The binder covers a surface of strands and connecting loops on ADP-ribose pyrophosphatase from Cyanophyceae, where nonpolar side chains lie among charged ones, many of them acidic.

Target sequence: MTNTIALSKSLPIVQWEKFFDQFSGDNRGRHIAIEIIDSELGDQELIKNAPLLAMIYDRPDKGNSLAIEVGKDQMNYAHTVDSPTEISTAQNASGDIVAIWIADAAGRKTLVKLEA

Starting binder, a 77-residue minibinder: SLVDKIRREQRLAKRRMSPEGREKLDEALDRFFAATTPEEKYEAIREVEELLEEELPNFPDVQILVLYMKKLVERQQ

Predicted complex (target, then binder):
């Protein structure tokens, strides 16, 4: 299975909640890695390989955050992106999402890589 | 700035902490910024690491705070 990126899309903010609800259902159990890209720290690997439980966007009236939850049957760990400002997906030639990029208001980027 | 990033991460971590944990985190950060030697700063960092591990073991993103603090000490040397 190739992870070569064939298409990259920026998601309109109004679609984030529904997109992640559907994405979580479609991808539960896929193993992911989470990296941050930060101007002070460079690239940091937060989660090397763990099964996805959910990605949940809370609208601004609920806190304006994106939670990335991992674990097999219940949550083992979570990473939260506070105040996301831009979210993009990357697809391979088959149309499978292989990466999600999240920029936040502090200028940090979070990369969620989905593994085969 | 690095200080701004540290203060942001401090605020975010506190949202998930007990009142006692919040006070301890604030005190450790105050000691970190007030310290004049790297040794004192690293002692404050250890306190933050221990507190975060005790209070927030399921939130690996809190280690980002510790990374920023270590980076600040390294930059000052």
């Amino acid at each position: 299975m190739t992870n070569t990126i064939a298409l990259s899309k920026s998601l309109p903010i109004v679609q984030w909640e529904k997109f992640f609800d559907q994405f979580s259902g479609d991808n539960r159990g896929r193993h992911i890695a989470i990296e941050i890209i930060d101007s002070e720290l460079g690239d940091q690997e937060l989660i090397k390989n763990a099964p996805l439980l959910a990605m949940i966007y809370d609208r601004p009236d609920k806190g304006n955050s994106l939670a990335i939850e991992v674990g097999k049957d219940q949550m083992n760990y979570a990473h939260t992106v506070d105040s996301p400002t831009e979210i993009s997906t990357a697809q391979n030639a088959s149309g499978d999402i292989v990466a999600i990029w999240i920029a936040d208001a502090a200028g940090r980027k979070t990369l969620v890589k989905l593994e085969a | 700035s690095l200080v701004d990033k540290i203060r942001r991460e401090q605020r975010l971590a506190k949202r998930r902490m007990s009142p006692e944990g919040r006070e301890k985190l604030d005190e450790a950060l105050d000691r970190f910024f007030a310290a004049t030697t790297p040794e004192e700063k690293y002692e404050a960092i250890r306190e933050v690491e221990e507190l975060l591990e005790e209070e927030l073991p399921n939130f690996p993103d809190v280690q980002i705070l510790v990374l920023y603090m270590k980076k600040l000490v390294e930059r000052q040397q």

The binder makes contact through helices 1 and 4. Helix 1 reaches target Asp38, Glu40, Asp82 and Arg108, while helix 4 lies against target Ile36, Leu41, Leu46 and the strand around Ala78. All structures and binding changes here are computed by a model that predicts and rates each variant's interface; none is measured. Every mutation is in the binder, and each variant is compared with the baseline, the best design up to that point.

## Variant 1: positions 56, 71 and 75

With Leu56→Gly, Lys71→Arg and Arg75→Lys, predicted binding is stronger. Lys71 only grazes target Glu40, whereas arginine forms a salt bridge with it and a hydrogen bond to its backbone. Lys75 preserves the existing bridge to Glu40. Gly56 comes lightly against target Asn76 and Tyr77, and nearby binder Pro57 and Asp61 gain hydrogen bonds to target Ala78 and His79. Either region could supply the gain. All three mutations enter the baseline.

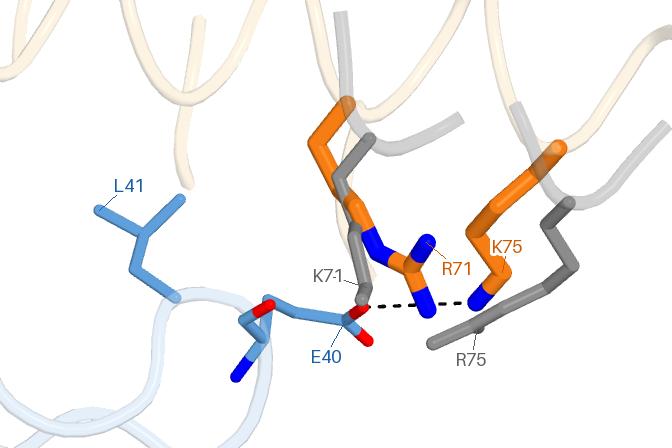
Lys71→Arg and Arg75→Lys beside target Glu40 and Leu41, with old side chains gray, new ones orange and target residues blue. In every panel, a dashed line is a polar contact in that particular model; some don't hold up in repeat predictions, and the text doesn't count them.

## Variant 2: positions 8, 15 and 64

Arg8→Trp, Arg15→Trp and Ile64→Thr make predicted binding much weaker, and the model cannot place the binder reliably. In the baseline, both arginines pair with target Asp82, and Ile64 rests on target Ile36 and Leu46. Tryptophan has no charge and threonine offers less nonpolar surface, so any of these changes could matter.

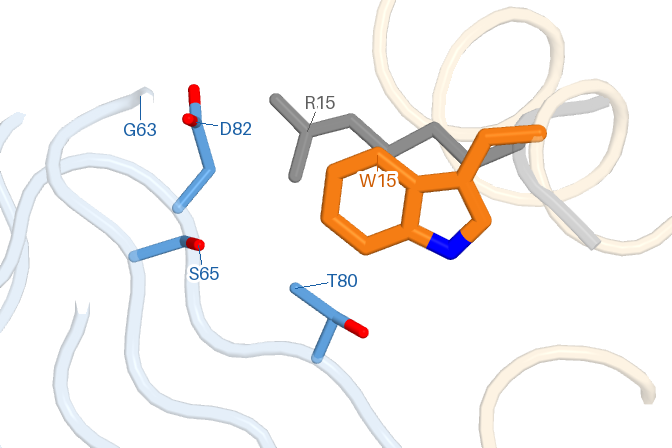
Arg15→Trp, overlaid on the baseline pose, near target Ser65, Thr80 and Asp82.

## Variant 3: position 9

Glu9→Gln strengthens predicted binding. On helix 1, a salt bridge to target Arg108 becomes a hydrogen bond, and binder Arg8 no longer sits close to that like charge. Removing an acid may also suit this largely acidic surface. Gln9 is carried forward.

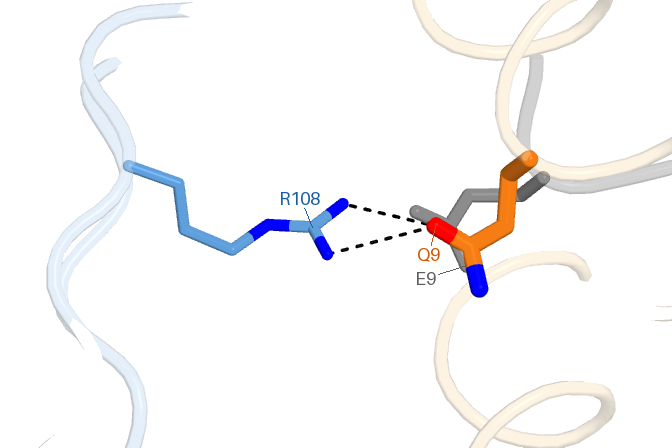
Glu9→Gln next to target Arg108.

## Variant 4: position 64

After Ile64→Asn, predicted binding is far weaker, with no dependable docking. Isoleucine on helix 4 covers target Ile36 and Leu46. These side chains offer an amide no hydrogen-bond partners, so burying asparagine against them is probably costly.

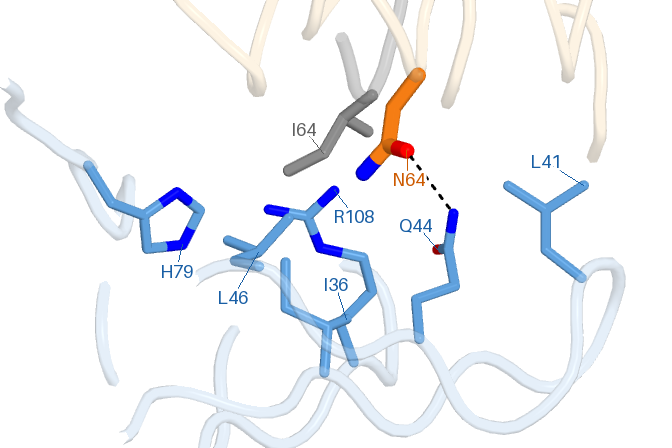
Ile64→Asn among target Ile36, Leu41 and Leu46.

## Variant 5: position 57

Pro57→Arg leaves predicted binding about the same. This helix 4 residue bonds to target Ala78 backbone to backbone, which arginine does too. The bridge from binder Arg16 to target Glu69 disappears without an evident net cost. The baseline keeps proline.

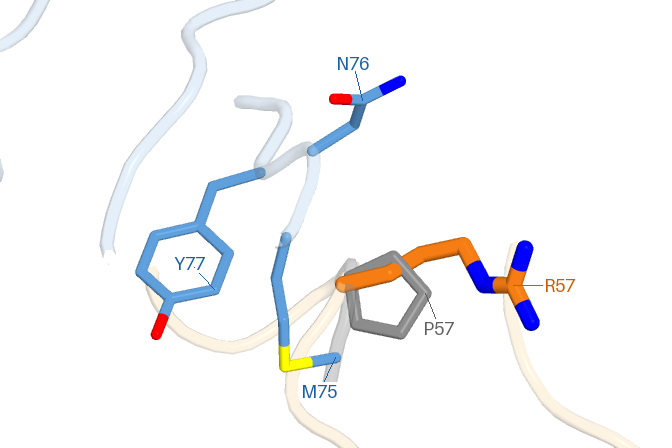
Pro57→Arg beside target Met75, Asn76 and Tyr77.

## Variant 6: positions 60, 61 and 75

Combining Pro60→Val, Asp61→Asn and Lys75→Phe gives much weaker predicted binding. Val60 trades contact with target Tyr77 for Ile47 and His79, and Asn61 retains the hydrogen bonds to target His79 and Thr80. Phe75, however, has no steady partner, and binder Arg71 also loses its bridge to target Glu40. The missing charge pairs are a plausible cause.

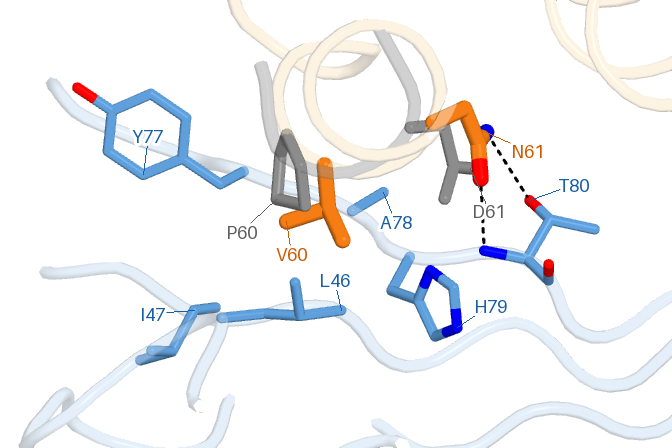
Pro60→Val and Asp61→Asn near target Leu46, Tyr77, His79 and Thr80.

## Variant 7: position 71

Arg71→Tyr alone weakens predicted binding sharply, leaving the binder's position uncertain. Tyrosine can donate a hydrogen bond but cannot replace arginine's salt bridge to target Glu40. This suggests that the acidic loop needs a well-placed positive charge here.

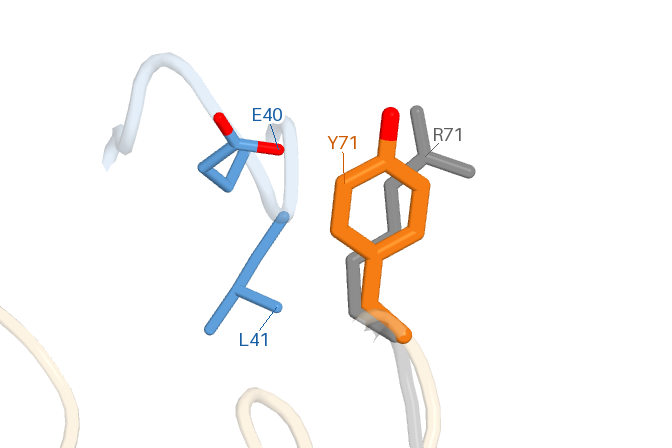
Arg71→Tyr, overlaid on the baseline pose, beside target Glu40 and Leu41.

## Variant 8: positions 12 and 61

Predicted binding is much weaker with Leu12→Arg and Asp61→Gln. Arg12 gains a bridge to target Asp82 but gives up leucine's contact with Thr80. The longer Gln61 merely brushes the strand where aspartate bonds to target His79 and Thr80. Binder Arg16 and Arg71 lose their bridges too, so the new charge pair apparently cannot offset the wider losses.

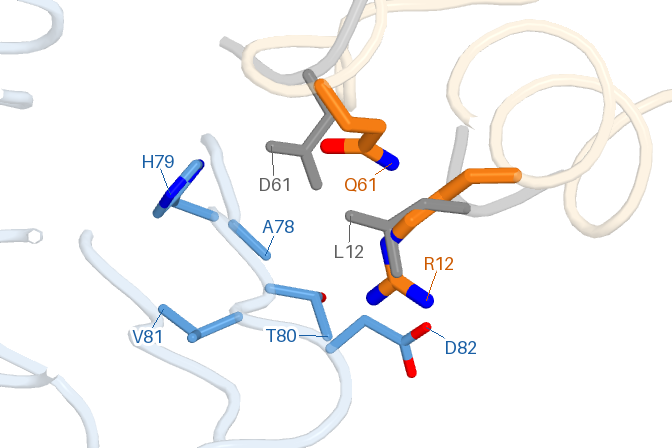
Leu12→Arg and Asp61→Gln along target Ala78 to Asp82.

## Variant 9: positions 8 and 68

Arg8→Met with Tyr68→His yields far weaker predicted binding and no trustworthy complex. Baseline Arg8 touches target Ala106. Tyr68 rests on target Asp38 and Leu41 and hydrogen-bonds to Asp38 and Arg108. The shorter histidine may fail to span these partners, although Met8 could contribute to the drop.

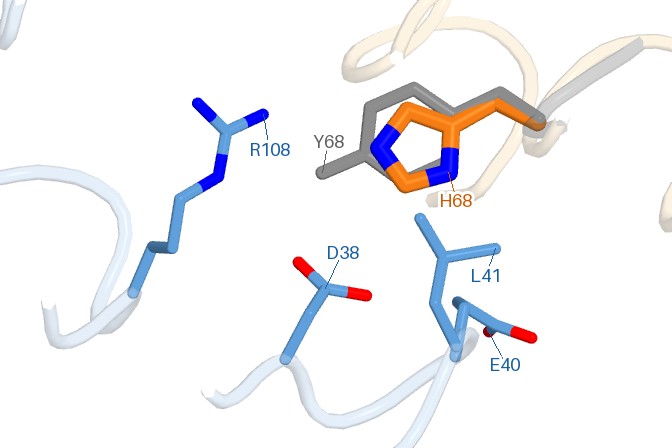
Tyr68→His, overlaid on the baseline pose, among target Asp38, Leu41 and Arg108.

## Variant 10: position 57

With Pro57→Lys, predicted binding is essentially unchanged. The backbone bond to target Ala78 survives, as it does with arginine, and the added charge finds no steady partner. Proline stays.

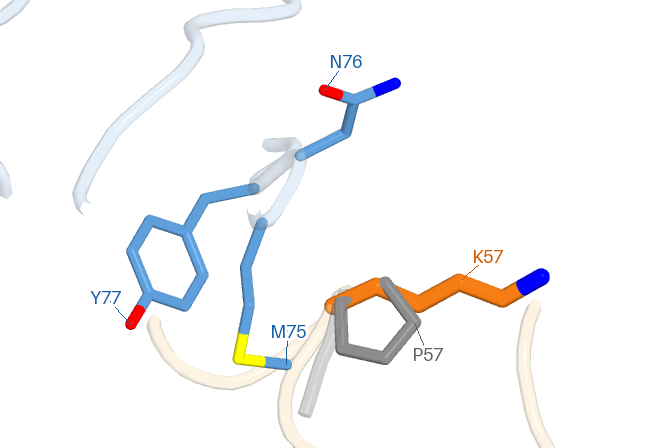
Pro57→Lys near target Met75, Asn76 and Tyr77.

## Variant 11: positions 67 and 68

Leu67→Phe and Tyr68→Met leave predicted binding much weaker, and the model settles on no clear arrangement. Leu67 fits against target Leu41 and Gln44, where a ring may be too bulky. Methionine, meanwhile, lacks the hydroxyl that links Tyr68 to target Asp38 and Arg108.

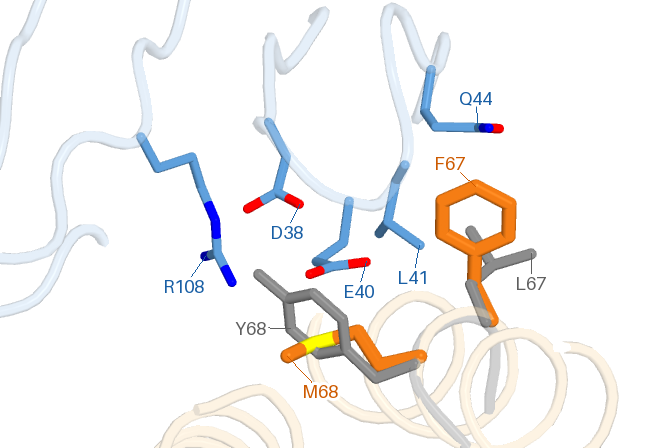
Leu67→Phe and Tyr68→Met, overlaid on the baseline pose, near target Asp38, Leu41, Gln44 and Arg108.

## Variant 12: positions 2, 15 and 60

The set Leu2→Gln, Arg15→Ser and Pro60→Phe greatly weakens predicted binding, with no reliable placement. In the baseline, Leu2 touches target Glu40, Arg15 pairs with Asp82, and Pro60 nestles against Leu46, Tyr77 and Ala78. Lost charge and crowding by phenylalanine are both possible explanations.

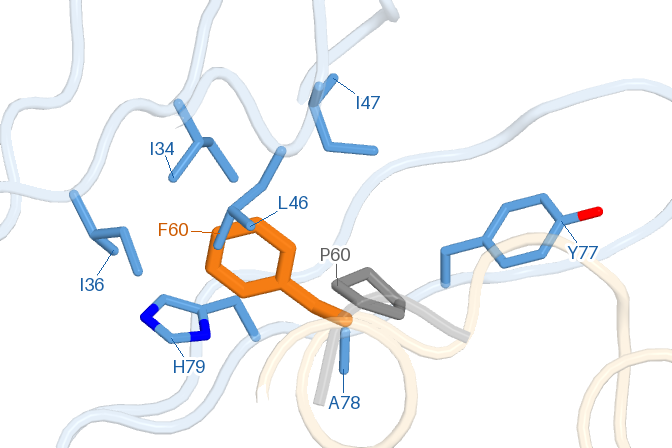
Pro60→Phe, overlaid on the baseline pose, near target Leu46, Tyr77 and Ala78.

## Variant 13: positions 57 and 71

For Pro57→Gly with Arg71→Glu, predicted binding is far weaker and the docking unresolved. Glutamate puts a negative charge where arginine pairs with target Glu40, so repulsion is likely. Glycine could still make the backbone bond to target Ala78, but may loosen this segment.

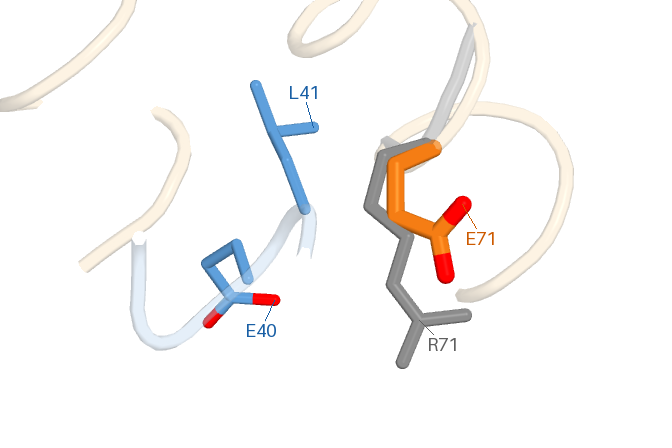
Arg71→Glu, overlaid on the baseline pose, facing target Glu40 and Leu41.

## Variant 14: positions 15 and 57

Arg15→Asn and Pro57→Leu produce much weaker predicted binding. Neither new residue holds a steady contact: the bridge to target Asp82 and the backbone bond to Ala78 both vanish. Binder Arg16 also releases target Glu69 and Ala78. The binder seems to sit differently along this strand, though which mutation causes that is unclear.

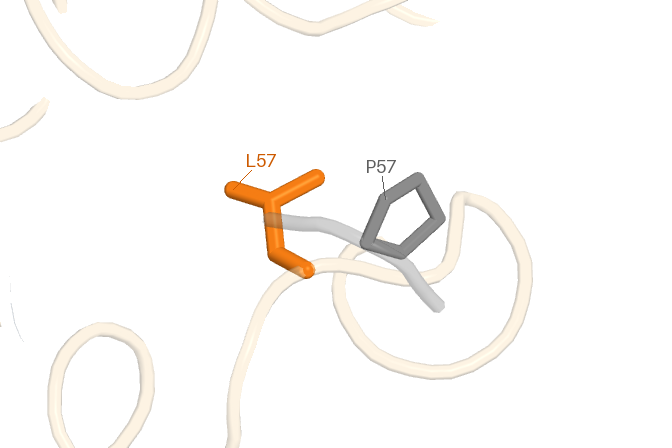
Pro57→Leu, with the baseline binder overlaid on the new pose and no target residue near enough to draw.

## Variant 15: positions 9, 67 and 68

Under Gln9→Phe, Leu67→Glu and Tyr68→Phe, predicted binding becomes far weaker, without a credible bound arrangement. The phenylalanines cannot make the side-chain hydrogen bonds that Gln9 and Tyr68 form with target Arg108. Glu67 brings charge to the contact with nonpolar target Leu41. The tyrosine hydroxyl may matter, but it is not tested alone.

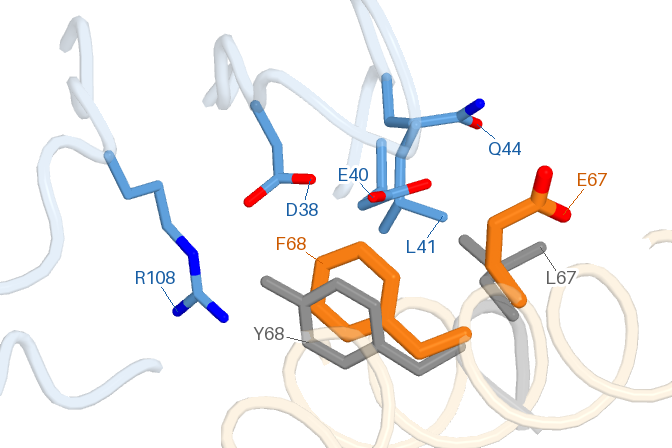
Tyr68→Phe and Leu67→Glu, overlaid on the baseline pose, near target Asp38, Leu41, Gln44 and Arg108.

## Variant 16: position 64

Ile64→Tyr makes predicted binding much weaker, and the model finds no convincing fit. A large ring with a hydroxyl probably fits poorly where isoleucine meets target Ile36 and Leu46. Together with the asparagine result, this suggests that the site selects for both shape and nonpolar character.

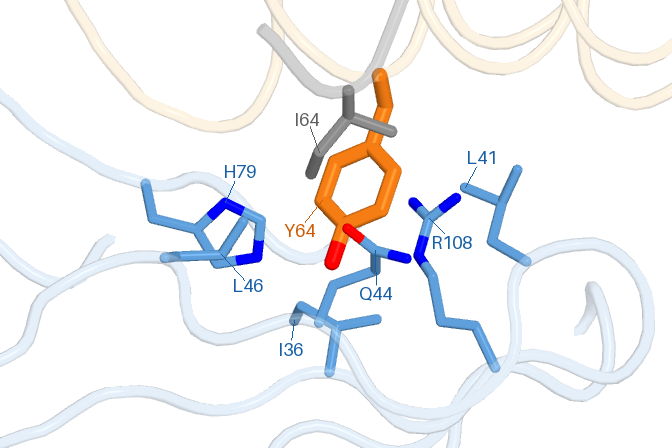
Ile64→Tyr among target Ile36, Leu41, Leu46 and His79.

## Variant 17: positions 12 and 59

Predicted binding is stronger with Leu12→Thr and Phe59→Ala. Thr12 keeps contact with target Thr80 but leaves Asp82, and Ala59 still touches target Tyr77. No contact is gained, so the contacts do not explain the improvement; smaller side chains may simply let the helices seat more easily. Both mutations join the baseline.

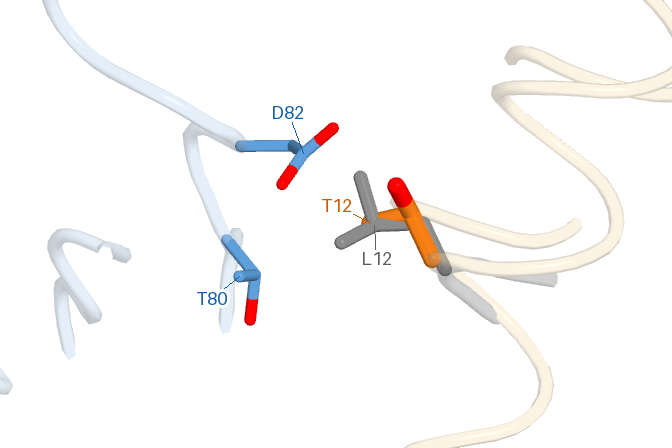
Leu12→Thr beside target Thr80 and Asp82.

## Variant 18: positions 2, 9 and 71

Leu2→Met, Gln9→Lys and Arg71→Lys result in far weaker predicted binding. Met2 maintains contact with target Glu40. Lys9 bonds to the backbone of target Thr80 but places positive charge near Arg108, glutamine's former partner. Lys71 loses the bridge to Glu40, hinting that charge without arginine's reach is insufficient.

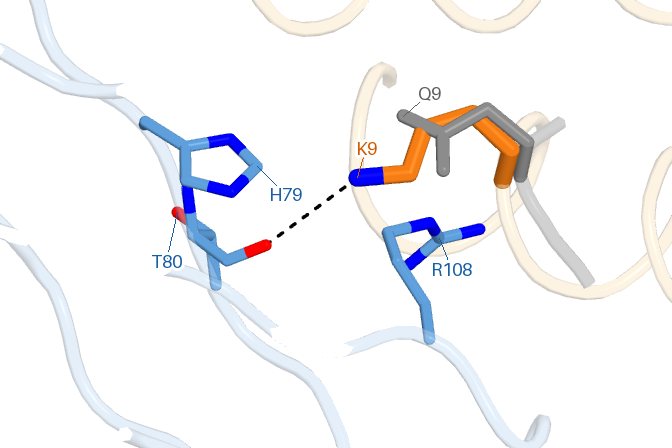
Gln9→Lys near target His79, Thr80 and Arg108.

## Variant 19: positions 16, 60 and 75

With Arg16→Gln, Pro60→Ala and Lys75→Glu, predicted binding is much weaker and the binder's placement doubtful. Glutamine cannot keep the salt bridge to target Glu69, alanine offers target Tyr77 less surface than proline, and Glu75 puts an acid opposite target Glu40. Their separate effects are unknown.

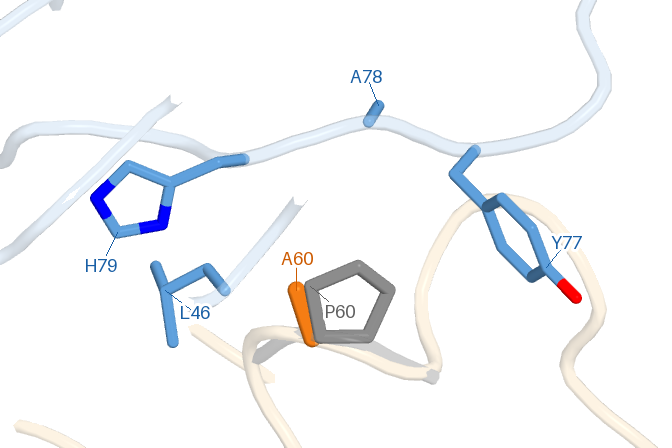
Pro60→Ala, overlaid on the baseline pose, near target Leu46, Tyr77 and Ala78.

## What the target wants

The best design is variant 17, carrying Glu9→Gln, Leu12→Thr, Leu56→Gly, Phe59→Ala, Lys71→Arg and Arg75→Lys. Its predicted binding is far stronger than the starting binder's, and its interface is modelled with confidence.

Final sequence: SLVDKIRRQQRTAKRRMSPEGREKLDEALDRFFAATTPEEKYEAIREVEELLEEEGPNAPDVQILVLYMKRLVEKQQ

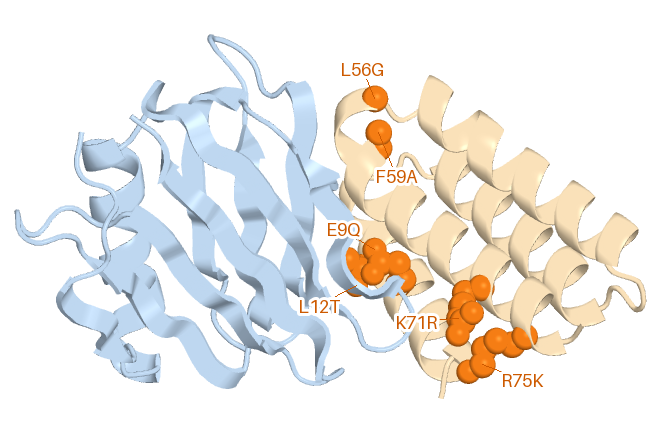
The whole final complex, with the target pale blue, the binder pale orange and side chains that differ from the start as orange spheres.

Single mutations give the clearest guidance. The predictions favor isoleucine at binder position 64 against target Ile36 and Leu46, arginine at 71 facing target Glu40, and neutral glutamine at 9 beside target Arg108. Position 57 bonds through its backbone and accepts proline, arginine or lysine.

Combined mutations support the rest less directly. On helix 4, the predictions favor compact Pro60, Asp61 bonding to target His79 and Thr80, Leu67 against target Leu41, and Tyr68 linking target Asp38 and Arg108. They also favor small residues at binder positions 12, 56 and 59, and positive ones at 8, 15, 16 and 75 around the target's acidic groups. They disfavor polar or bulky replacements at 64, acids facing target Glu40, added positive charge beside target Arg108, and changes that pull the binder off the target strand from Ala78 to Thr80.